# Reading a helical binder against a DUF1801 domain, residue by residue

The surface covered here is a mixed one: strand faces lined with aromatic and sulfur-containing side chains, loops that carry charge and exposed backbone, and part of a helix near the end of the chain. It belongs to a DUF1801 domain-containing protein from bacteria, and the binder is a small helical protein of 69 residues.

Target sequence: MAMKKSVESVSDYISAAPAWARPILRELRRVIRTAAPKAKESISYQMPYYALDGRVAYFGAYQAHCSFHWISSEDKREFSNVLAKARVVGSTLQIPKGEKVPTTLIRRIVQAHVRRNLAKKKK

Starting binder sequence: MNMSKAEIAAIVQAVYDDLSPEERENGDKYRRALRRHARAAGFSDEDADRNYEGNFNKVLEVLDELENQ

Here is the predicted structure of the unmutated complex.
Amino acid sequence: MAMKKSVESVSDYISAAPAWARPILRELRRVIRTAAPKAKESISYQMPYYALDGRVAYFGAYQAHCSFHWISSEDKREFSNVLAKARVVGSTLQIPKGEKVPTTLIRRIVQAHVRRNLAKKKK
Amino acid sequence: MNMSKAEIAAIVQAVYDDLSPEERENGDKYRRALRRHARAAGFSDEDADRNYEGNFNKVLEVLDELENQ
């Protein structure tokens, strides 16, 4: 069943997600909020979104996996060895149904986004 | 319908030309501008908002390229 469009909050998005996805989505939310406590949480492109002086992260649920979105070209350079071992497709880190959230990697990526966004804003 | 990366880039560039950096962080303003420019290019609101993972990866590539200008 497709997720309902027009969700207005991350809480509503997670509540509407398939039961298998909810623990993964809650963990993604927790990791992002802990790594970027000042980031603003909202919905963008119909999915959870975080911004602090720029884009920090998106995440969502799909048919057979959840995804952490916004793996930038700079992330691919900084975290190349770790990302080579992860399930990365384009700019997306996929977390298949039944697999654990790679919490340490996601925290490091989110922290890097916050750091880089702040550095660009100082111009 | 699937949008090409080039179609996405044109729409997102138009949004970036319309909105300040602060406005782009406002989810409602960004969505309205995105829909408006997508419609001008012949796409529906659903096409503009669509979060197919494959389509969204193209969006992310466009956004990454814009930040590296």

On the target, Y45, M47, Y58 and H69 make up a largely nonpolar, aromatic patch. D53, G54 and R55 sit in a loop, as do W70 and S72, while S73 and K120 are in helices. The starting binder meets the patch mainly through helix 5, with F56 and L60 packing there, L63 on the target's R55, and D64 hydrogen-bonding to the target's S73. Helices 1 to 3 add contacts with Y45 and the D53 to R55 loop.

Both the structures and the verdicts on binding are computed, the verdicts being scores of predicted interfaces; nothing here is measured. Each variant is compared with the reference, meaning the best design so far.

## Helix 5 and its neighbors

The first variant carries E53W and E67W. In the reference, the binder's E53, on helix 5, packs on the target's Y62, H65 and H69 and hydrogen-bonds to H65, S67 and Q94. E67, in the tail loop, forms a salt bridge with the target's R55. The variant ranks far lower, and the reference stays. The prediction finds no trustworthy placement for it, so there are no new contacts to read. Two bulky indoles in place of two acids may simply not fit, but the pair cannot be separated.

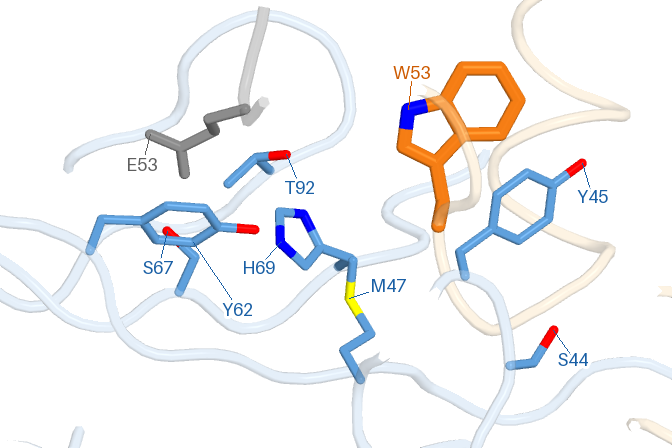
Close-up of E53W laid onto the earlier design's pose, with the old side chain in gray, the new one in orange and target residues including Y62, H65-adjacent S67, H69 and T92 in blue. Only one of the repeated predictions is pictured each time, with dashes for its possible hydrogen bonds; the text goes by what most predictions agree on, which may be fewer bonds.

Next come V12M and E53T. V12, on helix 1, only grazes the target's Y45, while E53 has the contacts just described. This variant is a far poorer predicted binder, and the reference is kept. Again the placement is not reliable. Threonine is much shorter than glutamate and probably cannot reach the same target residues, though V12M may contribute too.

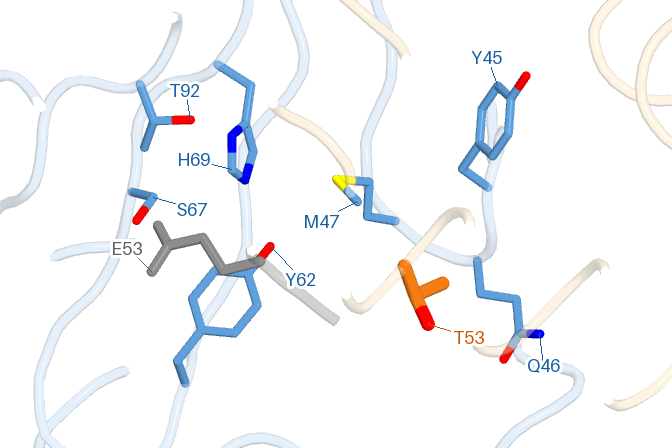
Close-up of E53T laid onto the earlier design's pose, with the target's Y62, S67, H69 and T92 among the residues drawn.

Y30F and L63P are tried together. On helix 3, Y30 packs on the target's Y45 and hydrogen-bonds to it; on helix 5, L63 packs on R55. By the score the variant is far inferior, so neither mutation is carried forward. No dependable pose emerges. Proline tends to disrupt a helix when placed inside one, which makes L63P a plausible culprit, but this pair does not prove it.

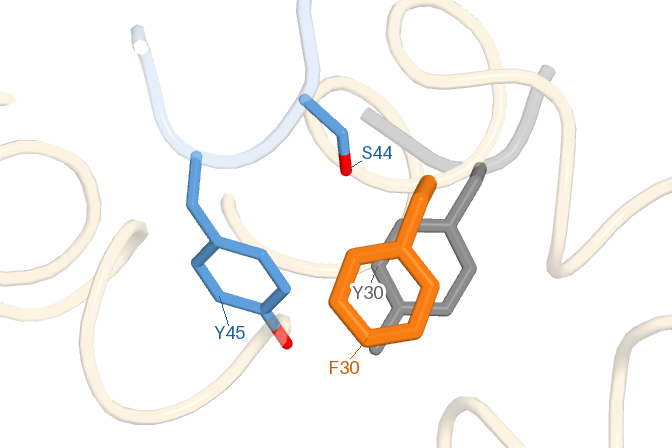
Close-up of Y30F laid onto the earlier design's pose, with the target's S44 and Y45 drawn.

N57D is a single mutation. The binder's N57, on helix 5, hydrogen-bonds to the target's T92 and to the backbone of S91. The change brings a large predicted loss, and N57 stays in the reference. The model has no confidence in where this variant sits. Aspartate is almost the same size as asparagine, so the likely problem is the added negative charge.

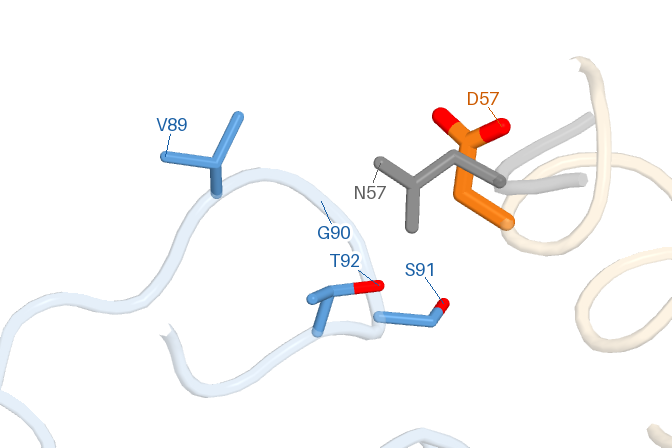
Close-up of N57D laid onto the earlier design's pose, with the target's V89, G90, S91 and T92 drawn.

## Helices 2 and 3, the loop between them, and the tail

E25I is combined with Y30F. On helix 2, E25 packs on the target's D53 and hydrogen-bonds to the backbone of G54; Y30 has its packing and hydrogen bond with Y45. The variant ranks better and becomes the reference, with I25 and F30 carried forward. I25 now packs on G54, and its backbone hydrogen-bonds to Y49. F30 merely brushes R55. Elsewhere, the backbones of the binder's R24 and G27 gain hydrogen bonds to R55 and S44, and R31 packs on Y45, while Y16 loses its hydrogen bond to R55. Removing an acid from beside the target's D53 may help, though the two mutations share the credit.

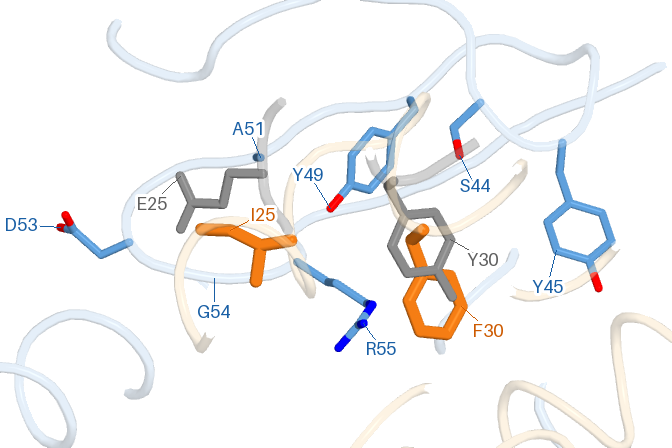
Close-up of E25I and Y30F, with the target's Y45, Y49, D53, G54 and R55 among the residues drawn.

The following variant has D64Q and E67S. D64 packs on the target's W70 and S72 and hydrogen-bonds to S73, both side chain and backbone. E67 keeps its salt bridge with R55, and its backbone hydrogen-bonds to K120. The variant ranks far worse, leaving the reference unchanged. The binder settles in a different pose, where Q64 hydrogen-bonds to R55 and, through its backbone, to Y45, while S67 has only a faint contact with Y45. Both mutations remove negative charge, which may weaken the hold on this part of the target.

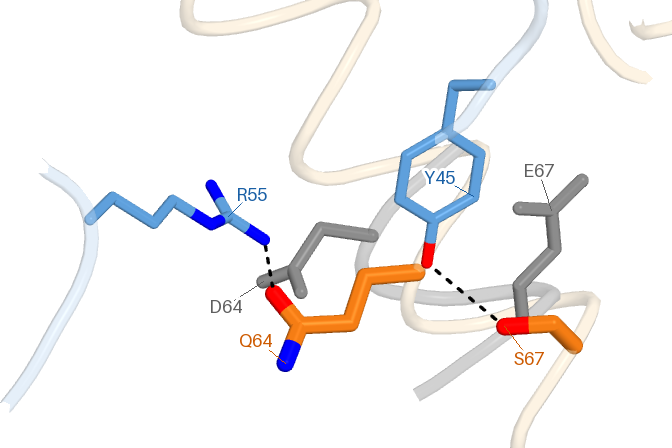
Close-up of D64Q and E67S with the old binder laid onto the new pose, and the target's Y45 and R55 drawn.

R31Q changes one residue on helix 3, where R31 packs on the target's Y45. The score barely moves: the variant ranks level with the reference, which is retained with R31. Q31 still packs on Y45 and adds a hydrogen bond to its backbone. Against that, the binder's Y52 loses its own contacts with Y45, and N57 stops packing on S91. The gains and losses may roughly cancel.

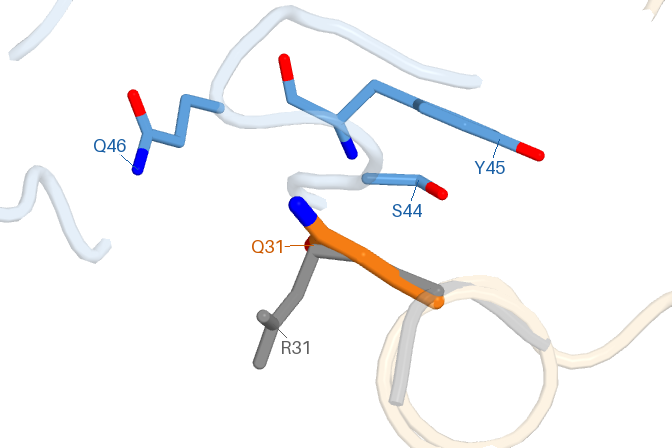
Close-up of R31Q, with the target's S44, Y45 and Q46 drawn.

G27K arrives with E67L. G27, in the loop between helices 2 and 3, hydrogen-bonds through its backbone to the target's S44; E67 has the salt bridge with R55 and the backbone hydrogen bond to K120. This is a far poorer predicted binder, and the reference holds. The pose is too uncertain to interpret. Leucine cannot form a salt bridge, and lysine is far larger than glycine, so either change could hurt.

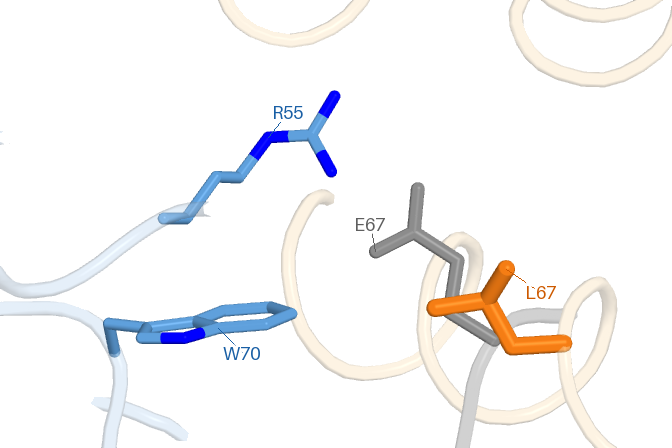
Close-up of E67L laid onto the earlier design's pose, with the target's R55 and W70 drawn.

R31P returns to helix 3 and the residue that packs on Y45. It is superior by the score, and P31 joins the reference. The proline still packs on Y45, the binder's I25 now also packs on R55, and L60 no longer packs on Y58. Position 31 lies near the start of its helix, where proline is usually tolerated, and its rigidity may favor the bound shape. The contacts alone do not settle the matter.

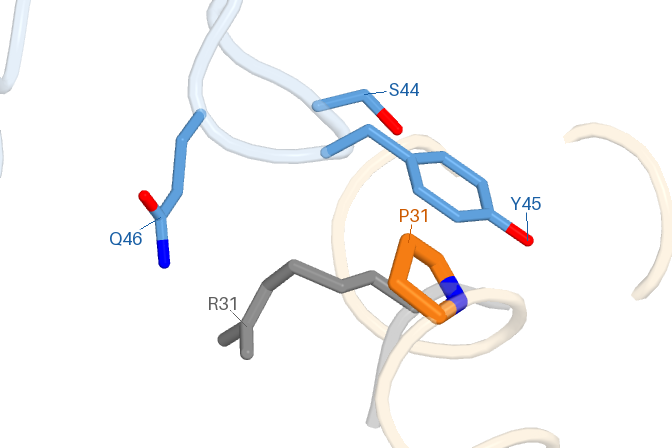
Close-up of R31P, with the target's S44, Y45 and Q46 drawn.

## The aromatic patch under helix 5

E53L and L60K both fall on helix 5. E53 packs on the target's Y62, H65 and H69 and hydrogen-bonds to H65 and S67; L60 packs on H69 and W70. The pair ranks far worse and is dropped. No credible pose is available for comparison. A charged lysine is a likely misfit where leucine packs on aromatic rings, although E53L cannot be cleared.

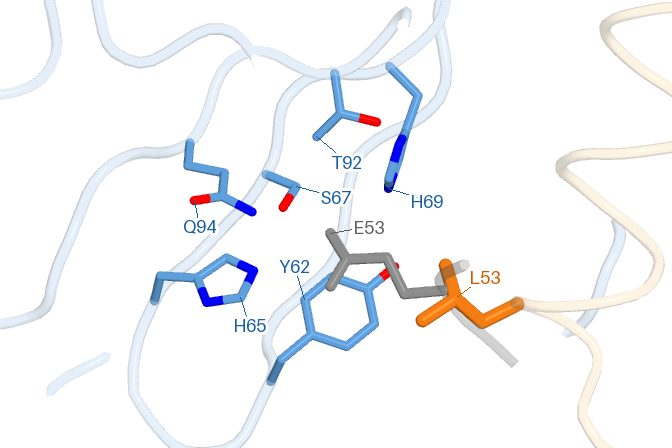
Close-up of E53L, with the target's Y62, H65, S67, H69, T92 and Q94 drawn.

L34W and F56L are next. L34, on helix 3, packs on the target's Y45, and F56, on helix 5, packs on Y45, M47, Y58 and H69. A large predicted loss follows, and the reference keeps both original residues. W34 hardly meets Y45, and L56 keeps M47, Y58 and H69 but gives up Y45. The binder's D49 picks up contact with Y45, yet the R24 backbone hydrogen bond and I25 packing on R55 both disappear. Losing an aromatic ring at 56 may matter, but the two changes are not isolated.

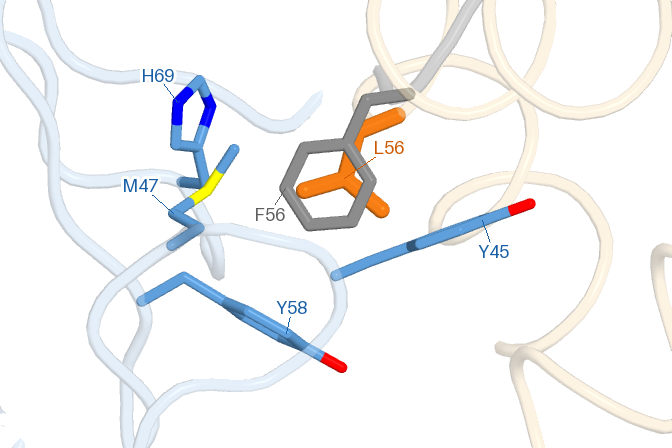
Close-up of F56L, with the target's Y45, M47, Y58 and H69 drawn.

L60Y stands alone, replacing the leucine that packs on H69 and W70. The variant is far inferior by the score, so L60 remains. Y60 does find contacts: it packs on R55, Y58 and W70 and hydrogen-bonds to Y58. In exchange, the binder's L63 leaves R55 and D64 stops packing on W70. Tyrosine is probably too large here, displacing its neighbors.

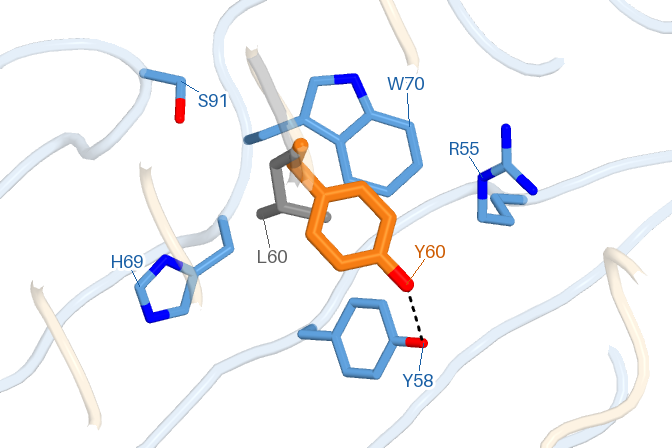
Close-up of L60Y, with the target's R55, Y58, H69, W70 and S91 drawn.

E53M and E67D are made together. E53 has its packing on Y62, H65 and H69 and its hydrogen bonds to H65 and S67, while E67 has its salt bridge with R55. This variant ranks better, and M53 and D67 enter the reference. M53 packs on Y62 alone, and D67 lightly touches W70 and K120. The binder's Y16 recovers a hydrogen bond to R55, while L34 no longer packs on Y45. The direct contacts shrink, so they do not explain the gain. Methionine is long, flexible and uncharged, which may suit the site, and aspartate preserves the acid at 67.

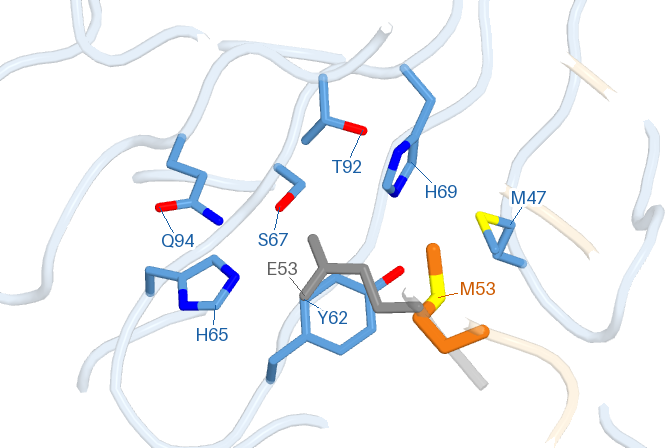
Close-up of E53M, with the target's M47, Y62, H65, S67 and H69 among the residues drawn.

## The D53 to R55 loop, the patch again, and the chain end

I25E is paired with P31L. I25 packs on the target's D53 and G54, with a backbone hydrogen bond to Y49; P31 packs on Y45. The variant ranks far lower and is set aside. E25 still packs on D53 and G54 and hydrogen-bonds to the backbone of G54, but L31 has only slight contact with Y45. Backbone hydrogen bonds from R24 and G27 are lost as well. An acid beside the target's D53 may be repelled, though P31L could share the blame.

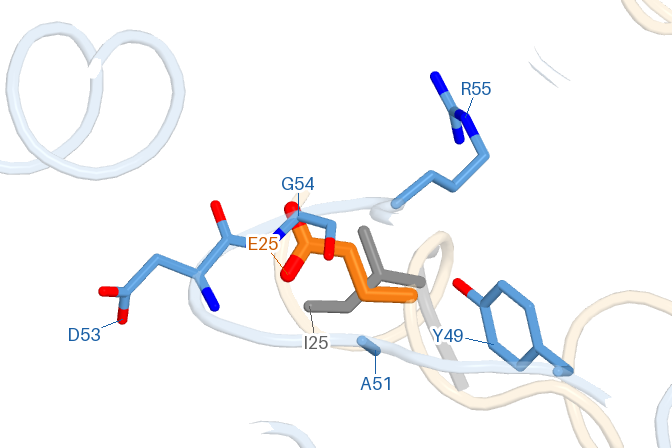
Close-up of I25E, with the target's Y49, A51, D53, G54 and R55 drawn.

F56Y comes with D64E. F56 packs on Y45, M47, Y58 and H69; D64 packs on W70, S72 and S73 and hydrogen-bonds to S73. The result is a far poorer predicted binder, and the reference stands. Its pose cannot be relied on. The added hydroxyl may sit badly in a mostly nonpolar patch, and glutamate, with the same charge, is longer than aspartate.

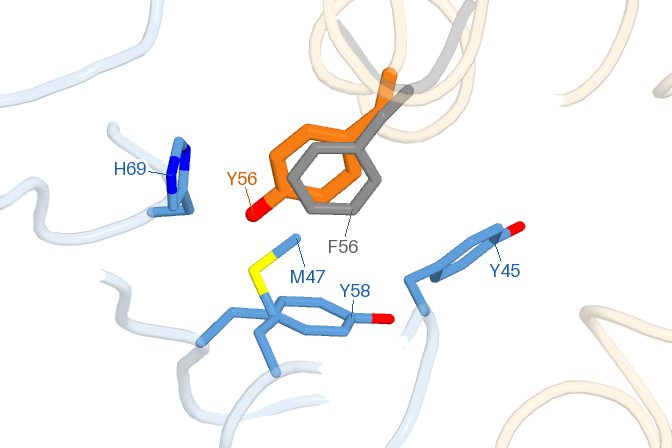
Close-up of F56Y, with the target's Y45, M47, Y58 and H69 drawn.

F56Y appears again, now with N57M. F56 has the same packing as before, and N57 makes only light contact with H69 and T92 in this reference. By the score the variant is far inferior, and neither change is kept. Y56 still packs on Y45, M47 and Y58 but not H69, which M57 takes up instead. The binder's L60 loses S91 and L63 loses W70. The polar hydroxyl is again a possible cause, with N57M a second suspect.

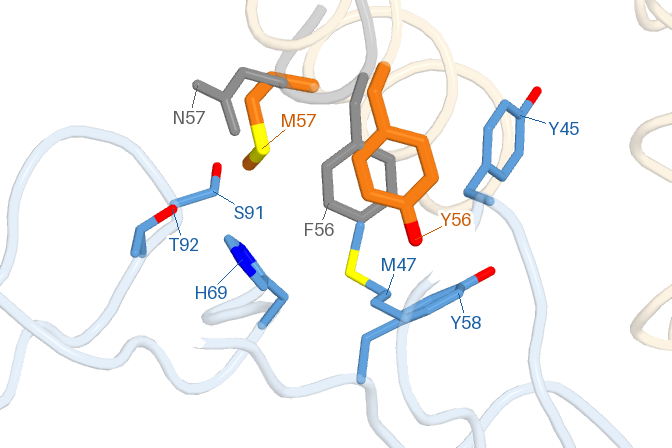
Close-up of F56Y and N57M, with the target's Y45, M47, Y58, H69, S91 and T92 drawn.

R24Y and G27S alter two residues that meet the target through their backbones, R24 with R55 and G27 with S44. The pair ranks far worse, so R24 and G27 stay. The model offers no firm placement. Even serine's small side chain may crowd a spot held by glycine, but R24Y may be equally responsible.

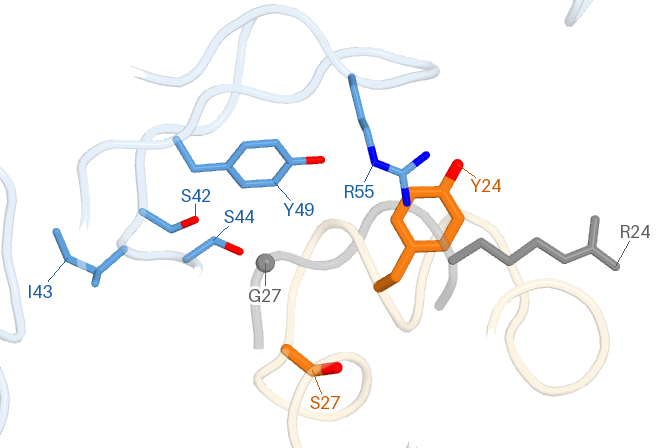
Close-up of G27S and R24Y laid onto the earlier design's pose, with the target's S42, I43, S44, Y49 and R55 drawn.

G54A and N68F are next. The binder's own G54, on helix 5, has no lasting contact with the target, and N68, in the tail, lightly touches S73, E74 and R77. The variant is superior by the score, and A54 and F68 are carried forward. A54 still touches nothing, and F68 only skims W70. Elsewhere, F30 packs on R55, and Q69 packs on K120 and hydrogen-bonds through its backbone to R55. Alanine generally favors helix more than glycine does, which may steady helix 5, but the contacts do not show which mutation matters.

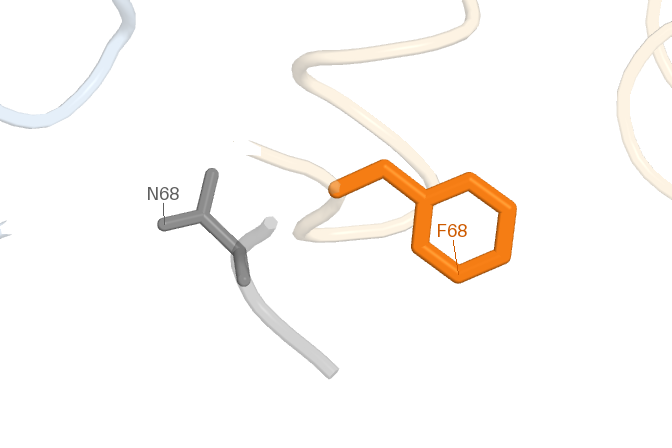
Close-up of N68F with the old binder laid onto the new pose, where no target residue is close enough to be drawn.

D67Y changes the tail acid, which in this reference forms a salt bridge with the target's K120. The predicted loss is large, and D67 is retained. Y67 reaches K120 only with a backbone hydrogen bond, and Q69 loses its contacts with R55 and K120. Losing the negative charge beside a lysine is the likely reason.

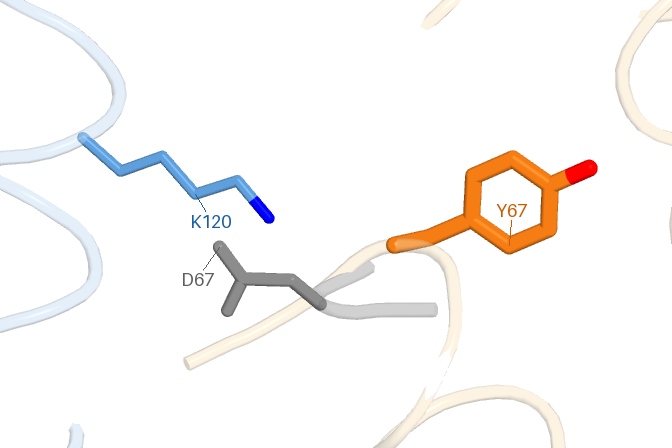
Close-up of D67Y, with the target's K120 drawn.

## The design that stands at the end

The overall best is the reference carrying E25I, Y30F, R31P, E53M, G54A, E67D and N68F. It ranks far better than the starting design, and its predicted interface is confident.

Final binder sequence: MNMSKAEIAAIVQAVYDDLSPEERINGDKFPRALRRHARAAGFSDEDADRNYMANFNKVLEVLDELDFQ

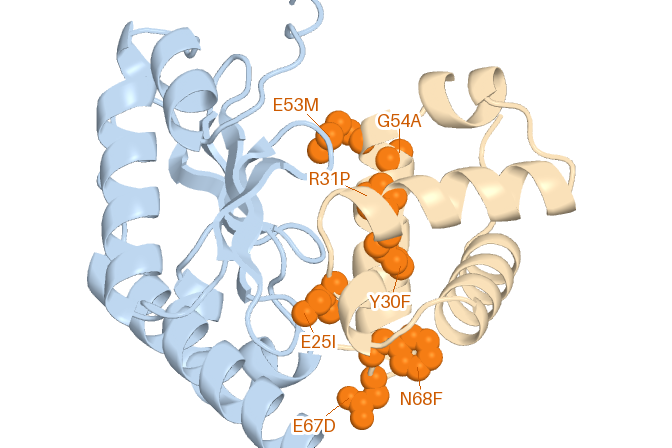
The whole final complex, with the target in pale blue, the binder in pale orange and the side chains that differ from the start as orange spheres.

## What this target wants from a binder

The predictions favor a nonpolar helix 5 over the target's aromatic patch. Position 56 favors phenylalanine: leucine and tyrosine both accompany large losses, though always with a partner mutation. Position 60 favors leucine, and tyrosine fails there on its own. At 53, methionine appears in a better-ranked pair, whereas tryptophan, threonine and leucine appear only in much poorer ones; length without bulk may be what counts.

Acids are favored where the target offers R55, S73 and K120. Position 67 is best kept acidic, with D67Y the cleanest evidence. D64 holds S73 in the final model, and both its replacements fail in company. N57 should not become aspartate.

Near the target's D53, isoleucine at 25 looks preferable to glutamate, though both tests are paired. Proline at 31 is favored by itself, and glycine at 27 seems worth keeping. What to avoid, then, is charge or extra bulk against the aromatic patch, and loss of the acid near K120. The gain that comes with G54A and N68F remains unassigned.